Point and combination mutants of a minibinder against a secreted protein

The target is a secreted protein, or possibly one domain of it. Its binding site consists mostly of loops and includes a hydrophobic patch, a cluster of aspartates and several arginines.

Target sequence: METPVGPVPLPETAHPRTTEPERALIGNAHREHPLESAMPRPLLFLDVDGPLNPFRAEHADLPDSYVAHPMRPTGWEPPARPLRVRLNPHHGEALLALPYDLVWATTWEEDANTMIGPLLGLPELPVVAFPHVDRFAPGLFFKTRRLVEYAAGRPFAWVDDGITARDITWVRRNHLSDALLHPVDPAIGLWEKDFELLADWPEDMGLVD

Starting binder, 65 residues: MSEEAYEEARKLLEKLMKFIKEAEEKGEKPGDELFEIAQELYILYKKGGNLPGLEEALKRFKALL

Backbone model:
């Protein structure tokens, strides 16, 4: 029955997964590593348009799991036809399974909590405010400095279609701890490999457990 | 910001303005193609796209409805 639910073989999976993490956590938490006590879970800064709503995707290119939702975010009122926002409802549970504290980093602002999150099964999340929004301004992307300020030295990951190499370089020089800046193609959105990267990064960097 | 992304957005806005002008001259409501273009540009505007003429184009588009 190896094929029905998990092609992952059983030989190692019989018991090692559940015992090894608990053993490591006990050893680290009590005896020697203030890092675990000094380092809360990393933040994940989450954009909507691009990562969750691949607004440049052709319909034929989206997986069948995406569902189109008519929406009227703030500023898009009748008689205009509702916007077509295309979301993958599996993204919410995938995001919640990641070892991060989730934060909205989107110009949807609180609309993300009222219109997007519920469709994904996400709880209400904190929302970063961006006082100076200018996507095309030269230099750093307008979110970058504010997110480093908001993180206040916490490790973080950030998924967004506006991230460039300049932002990555600047954060490396100016953030007091580790950060993963992950550009997302707005024609694709978050993909299985992106979730794998996000899941692995905190463990690879020693940021959790 | 990518200069390529800015230029692509500018071209899309020029296309929207062309369709708006045609619809205004004919007294017609926007068709599906015009609405799809306006939708993409509105998302870009909401994402902080500071593109000269975009706000005015969206205003004129809304007036056609």
């Amino acid at each position: 029955m190896e094929t029905p639910v998990g092609p992952v073989p059983l030989p190692e999976t019989a018991h090692p997964r559940t015992t090894e993490p608990e053993r490591a956590l006990i050893g680290n938490a009590h005896r020697e590593h203030p890092l675990e006590s000094a380092m809360p879970r990393p933040l994940l800064f989450l954009d909507v348009d691009g990562p969750l709503n691949p607004f440049r995707a052709e319909h034929a290119d989206l997986p069948d799991s995406y569902v189109a939702h008519p929406m009227r975010p703030t500023g898009w009122e009748p008689p205009a036809r509702p916007l077509r926002v295309r979301l993958n409802p599996h993204h919410g549970e995938a995001l919640l399974a990641l070892p991060y504290d989730l934060v909205w980093a989107t110009t949807w602002e609180e609309d993300a909590n009222t219109m997007i999150g519920p469709l994904l099964g996400l709880p209400e999340l904190p929302v970063v405010a961006f006082p100076h929004v200018d996507r095309f301004a030269p230099g750093l992307f307008f979110k970058t400095r504010r997110l480093v300020e908001y993180a206040a030295g916490r490790p973080f990951a950030w998924v967004d279609d506006g991230i460039t190499a300049r932002d990555i370089t600047w954060v490396r020089r100016n953030h007091l701890s580790d950060a993963l800046l992950h550009p997302v193609d707005p024609a694709i959105g978050l993909w299985e490999k992106d979730f794998e990267l996000l899941a692995d990064w905190p463990e690879d960097m020693g940021l959790v457990d | 910001m990518s200069e390529e992304a800015y230029e692509e957005a500018r071209k899309l806005l020029e296309k929207l303005m062309k369709f708006i002008k045609e619809a205004e001259e004919k007294g017609e409501k926007p068709g599906d193609e015009l609405f799809e273009i306006a939708q993409e540009l509105y998302i870009l505007y909401k994402k902080g796209g500071n593109l000269p003429g975009l706000e005015e184009a969206l205003k004129r588009f809304k007036a056609l409805l």

All structures and outcomes here are computed predictions, and none has been measured.

The starting binder has three helices and meets the target mainly through helix 2, which runs from target W76, R81 and L83 to target D47 and D161. Each mutant is made from and compared with the baseline, the best design up to that point.

1. M1S: a better binder, by prediction. The methionine at the binder's N terminus rests against target R135 and F136, whereas the small, polar serine makes no persistent contact. The loss of these contacts does not explain the gain. M1S becomes the baseline.

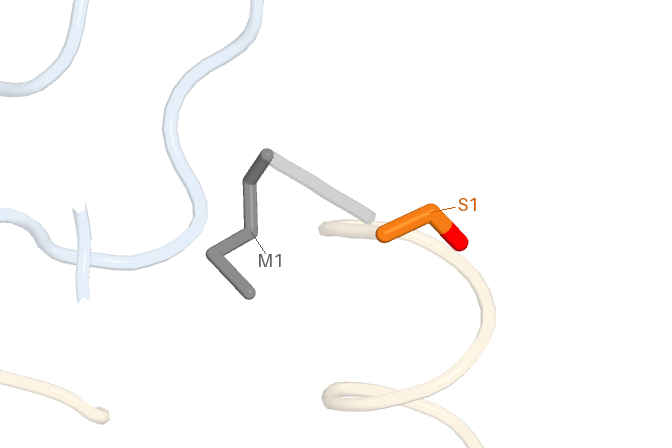
M1S, with the old binder laid onto the new pose, the old side chain gray and the new one orange; target residues, blue in close-ups, are too distant to be drawn here. Each close-up shows one of several predicted models, with close polar atoms joined by dashes; the discussion ignores those that don't recur across predictions.

2. The binder receives D32E/Q39E/L44F, and the predicted outcome is a steep decline in binding. In the baseline's helix 2, D32 forms a salt bridge with target R81, Q39 contacts target L83 and hydrogen-bonds to the backbone of R84, and L44 lies against target F136. The mutant cannot be placed reliably on the target. Glutamate lacks the hydrogen-bond donor of glutamine, which may matter at position 39, but the three effects are not separable. The baseline is kept.

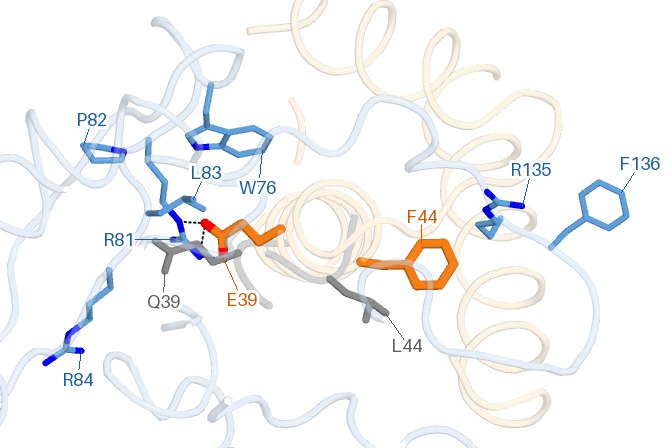
Q39E and L44F with target W76, R81, L83, R84 and F136.

3. F35K is predicted to lower affinity. Binder F35, on helix 2, lies against target W76 and R81, and with lysine there no well-defined complex is obtained. The mutation plausibly removes useful aromatic packing while bringing a positive charge close to an arginine. It is not retained.

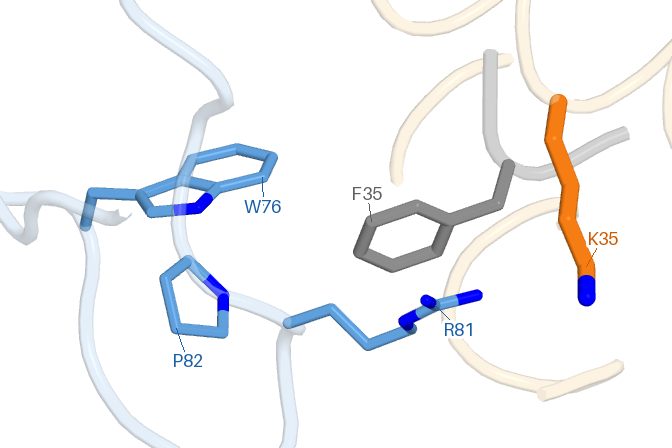
F35K with target W76, R81 and P82.

4. Y42W brings a large computed gain in complex formation. The tyrosine, on helix 2, contacts target W76 and L83 and hydrogen-bonds to the backbone of T74. Tryptophan gives up that bond but keeps the packing and extends it to target P73 and G75. Binder Q39 also gains contact with target W76, and binder I43 with target L83. The broader indole ring appears to cover this hydrophobic patch more fully. Y42W joins the baseline.

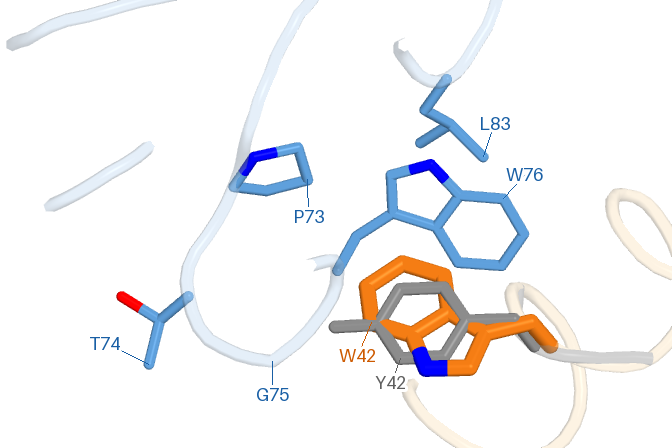
Y42W with target P73, T74, G75, W76 and L83.

5. F35L/G48N/L51F: a much worse binder, as modelled. Before mutation, binder F35 contacts target W76 and R81. In the loop after helix 2, G48 shares a backbone hydrogen bond with target R135, and L51 grazes target F136. The mutant has no dependable binding orientation. Loss of the ring at position 35 or of glycine's flexibility could contribute, but neither is tested alone here. All three mutations are dropped.

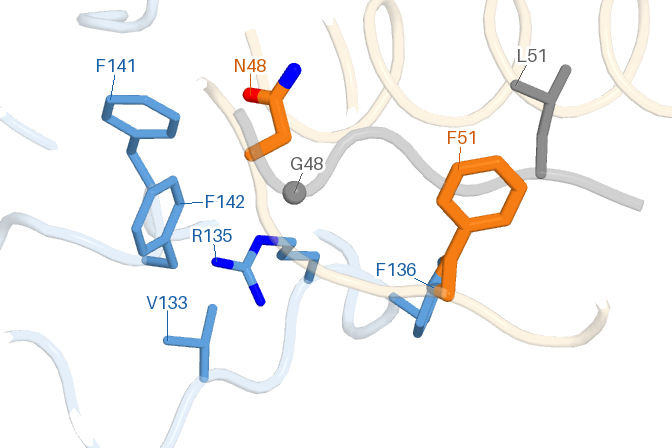
G48N and L51F with target V133, R135, F136, F141 and F142.

6. The next change is S1M/E8R/F19I, and predicted binding improves. On helix 1, E8 only brushes target R56, whereas R8 packs against it despite their like charges. Positions 1 and 19 have no lasting target contact before or after. Binder K46 gains packing and a hydrogen bond with target T107, binder Y6 and L44 leave target F136, and binder K47 now lies near target K143 instead of R135. The interface seems to shift, though no single mutation can be credited. All three are carried forward, returning methionine to position 1.

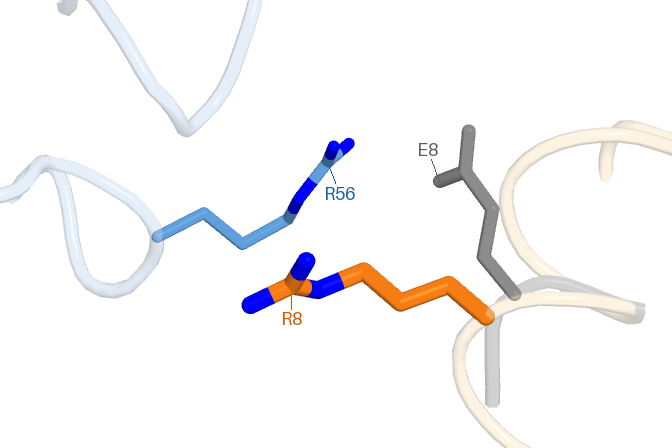
E8R with target R56.

7. L44F is modelled as affinity-enhancing. Neither leucine nor phenylalanine at this helix 2 position holds a steady target contact, so the effect is probably indirect. Elsewhere, binder M1 gains packing against target F141 and a backbone hydrogen bond with G162, and binder E4 forms a salt bridge with target R56. The result suggests that L44F is not the cause of the decline in mutant 2, although the background differs. L44F enters the baseline.

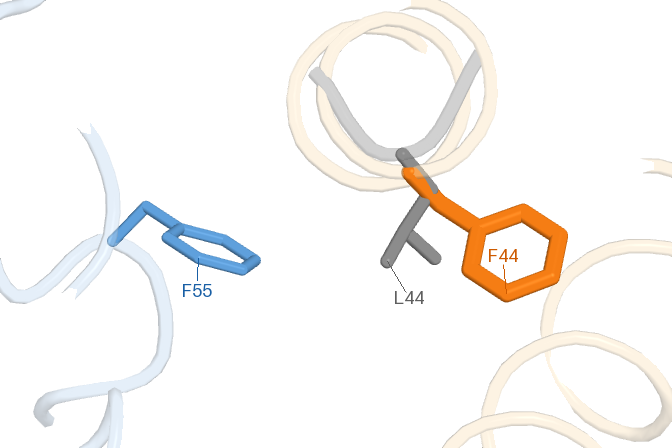
L44F with target F55.

8. E36P makes essentially no difference to predicted complex formation. Binder E36, on helix 2, forms a salt bridge with target R84. Proline makes no stable contact, and binder F35 also loses its contact with target A80. The salt bridge thus appears dispensable, and proline is tolerated here despite its tendency to disrupt helices. The baseline keeps E36.

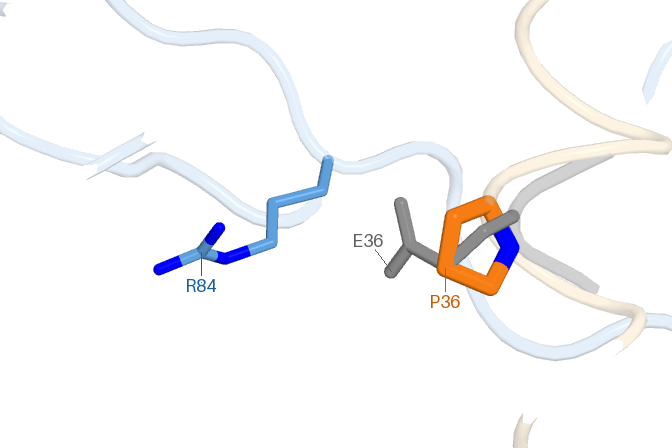
E36P with target R84.

9. K46Y: a far weaker binder, by prediction. Binder K46, near the end of helix 2, lies against target T107 and W108 and hydrogen-bonds to T107 through both its backbone and its side chain. Tyrosine keeps all but the side-chain bond. Farther along the helix, however, F35 loses target A80, Q39 loses target W76, and W42 loses a hydrogen bond to the backbone of target G75. The bulky, rigid ring may shift the helix on the hydrophobic patch. K46 is retained.

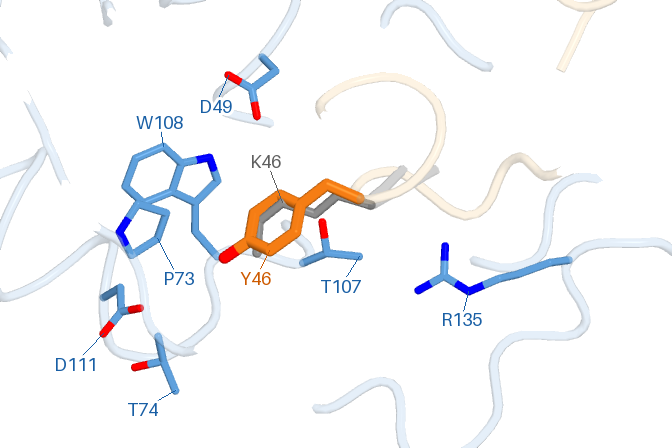
K46Y with target D49, P73, T74, T107, W108, D111 and R135.

10. The binder is given K47L, and computed binding declines sharply. In the baseline, K47 reaches from helix 2 into the target's acidic cluster, forming salt bridges with D47, D160 and D161 despite the nearby target K143. It also hydrogen-bonds to the backbone of target D49 and lies against D49 and F55. Leucine offers neither the charge nor a side-chain donor, and no reliable complex emerges. This lysine probably anchors the binder, and it stays in the baseline.

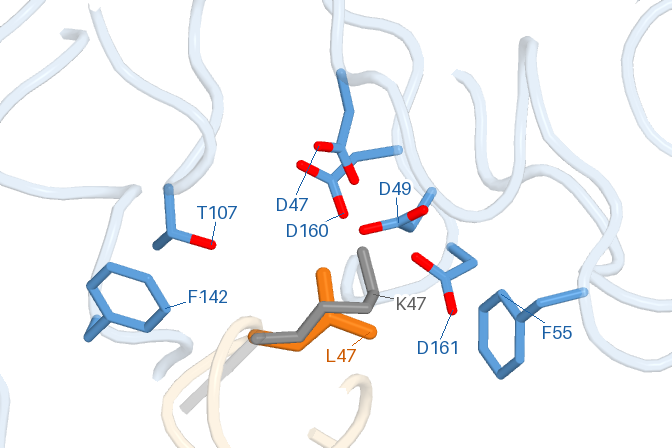
K47L with target D47, D49, F55, D160 and D161.

11. D32H is expected to roughly preserve affinity. The aspartate, early in helix 2, forms a salt bridge with target R81, which histidine only just reaches. As with binder E36, the ion pair seems to add little, perhaps because water competes for charges at the edge of an interface. The baseline is unchanged.

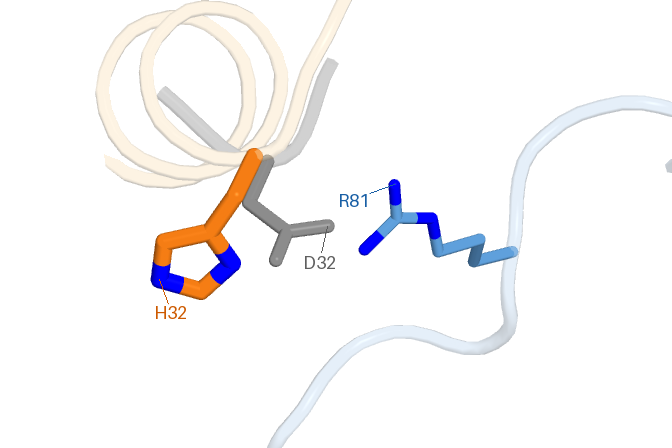
D32H with target R81.

12. For W42T, the modelled consequence is a large loss in complex formation. Binder W42 spans target P73, G75, W76 and L83 and hydrogen-bonds to the G75 backbone, whereas threonine reaches only W76. Binder F35 and Q39 lose their contacts with target A80 and W76, respectively. New packing of binder Q39 against target R84 and a salt bridge from binder E40 to target R56 do not compensate. Together with mutant 4, this suggests that the patch needs a large ring. W42 is kept.

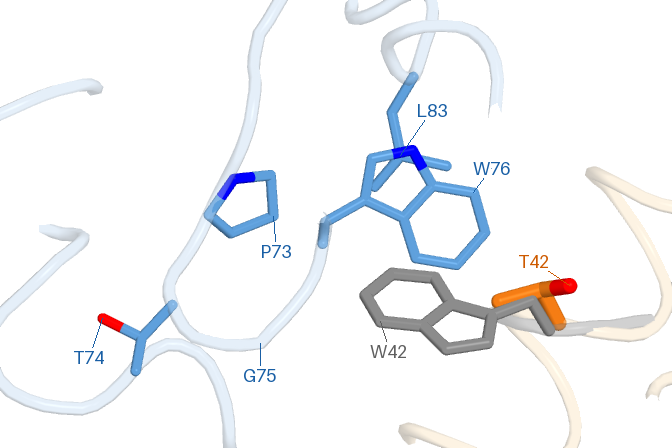
W42T with target P73, T74, G75, W76 and L83.

13. G48K: no appreciable change in predicted binding. In this baseline, the loop glycine makes only glancing contact with target V133, R135 and F142. Lysine settles against F142, but binder Y45 loses its packing and backbone hydrogen bond with target R135, and binder K47 no longer packs against target D49. The gain and losses may offset one another. The mutation is not carried forward.

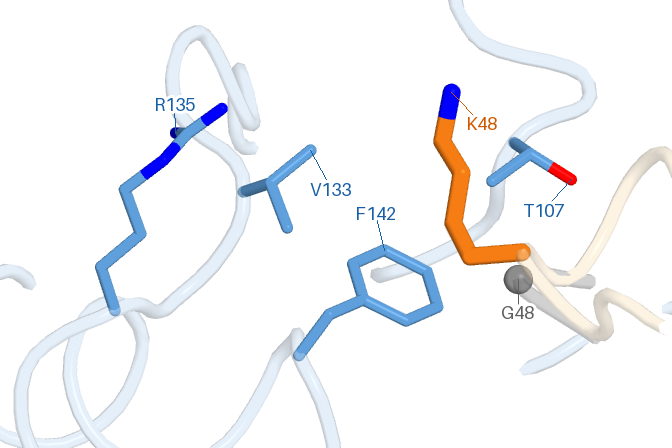
G48K with target T107, V133, R135 and F142.

14. Q39F is introduced, and the computed outcome is a decline in binding. Binder Q39 contacts target W76 and L83 and hydrogen-bonds to the backbone of R84, while phenylalanine keeps only the L83 contact. Binder M1, W42 and K46 also lose hydrogen bonds to target G162, G75 and T107, respectively, although binder E40 engages target R56 and binder K47 reaches target F141. Position 39 seems suited to a side chain that can both pack and bond to the target strand. Q39 stays.

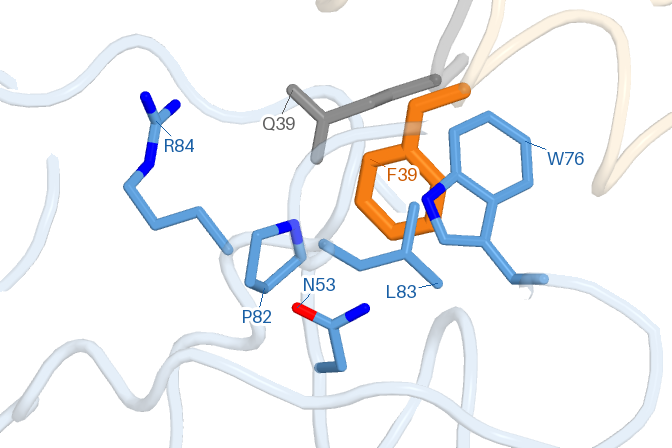
Q39F with target N53, W76, P82, L83 and R84.

15. K46Q is predicted to leave affinity about the same. Glutamine keeps the hydrogen bond from the binder backbone to target T107, but loses lysine's side-chain bond and its packing against target T107 and W108. Those contacts and the positive charge therefore appear nonessential, which supports a steric explanation for mutant 9. The baseline stands.

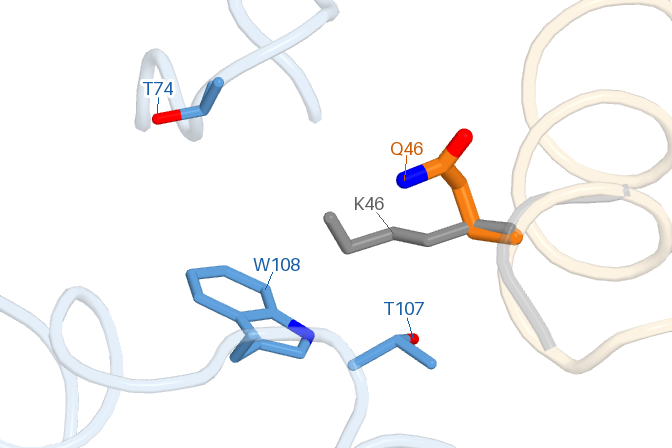
K46Q with target T74, T107 and W108.

16. M1Y/A38Y/K46N results in a predicted loss in complex formation. Binder Y1 keeps methionine's contacts with target F141 and G162 and adds packing against G162. On helix 2, Y38 lies against target W76, which alanine scarcely reaches, and N46 has only a hydrogen bond to target T107. Binder F35 gains target W76, but binder W42 loses target P73 and its bond to G75, and binder K47 loses target F55. Disturbance of W42 and K47 may account for the result, though the responsible mutation is not isolated. None is retained.

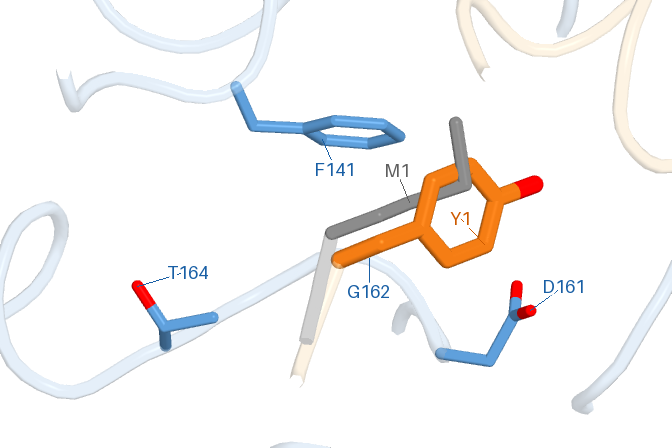
M1Y with target F141, D161, G162 and T164.

17. I43N: a much poorer binder, as computed. Both isoleucine and asparagine at this helix 2 position contact target D49 and F55, but a polar amide is probably a poor substitute for a branched hydrocarbon against the F55 ring. The binder's N-terminal region also rearranges: M1 bonds to target G139 instead of G162, E3 and Y6 meet target P138 and R135, and E4 loses its salt bridge with target R56. Binder F35 loses target A80 as well. I43 is kept.

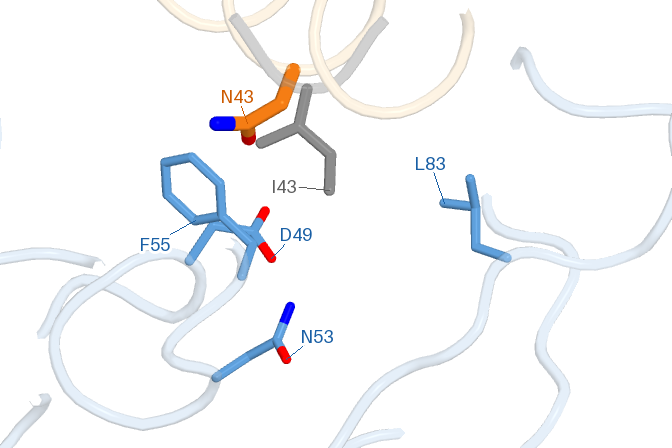
I43N with target D49, N53, F55 and L83.

The best design in the series is mutant 7, which differs from the starting binder by E8R/F19I/Y42W/L44F. It is predicted to bind far better than the start, and its interface is modelled with confidence.

Final binder: MSEEAYERARKLLEKLMKIIKEAEEKGEKPGDELFEIAQELWIFYKKGGNLPGLEEALKRFKALL

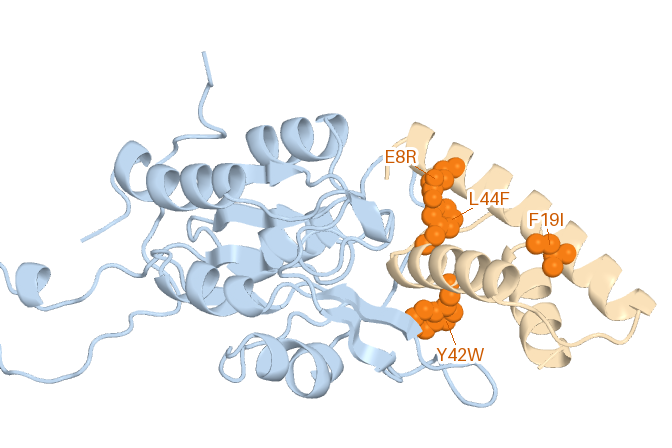
The final complex, with the target in pale blue, the binder in pale orange and the side chains that differ from the start as orange spheres.

The predictions favor a binder whose helix 2 bridges the target's hydrophobic patch and its acidic cluster. Binder position 42 does best with tryptophan, spread over target P73, G75, W76 and L83, and position 47 with lysine, paired with target D47, D160 and D161. Supporting these are a hydrophobic I43 against target F55, a Q39 amide bonded to the backbone of target R84, and an aromatic F35 beside target R81. Phenylalanine is favored at binder position 44, apparently indirectly, while R8 and I19 are supported only as part of a combined change.

Binder positions 32, 36 and 48 each tolerate the one substitution tested alone, and position 46 accepts flexible lysine or glutamine. The predictions disfavor aromatic rings at positions 39 and 46, lysine at 35, a small side chain at 42, a polar one at 43 and loss of the positive charge at 47.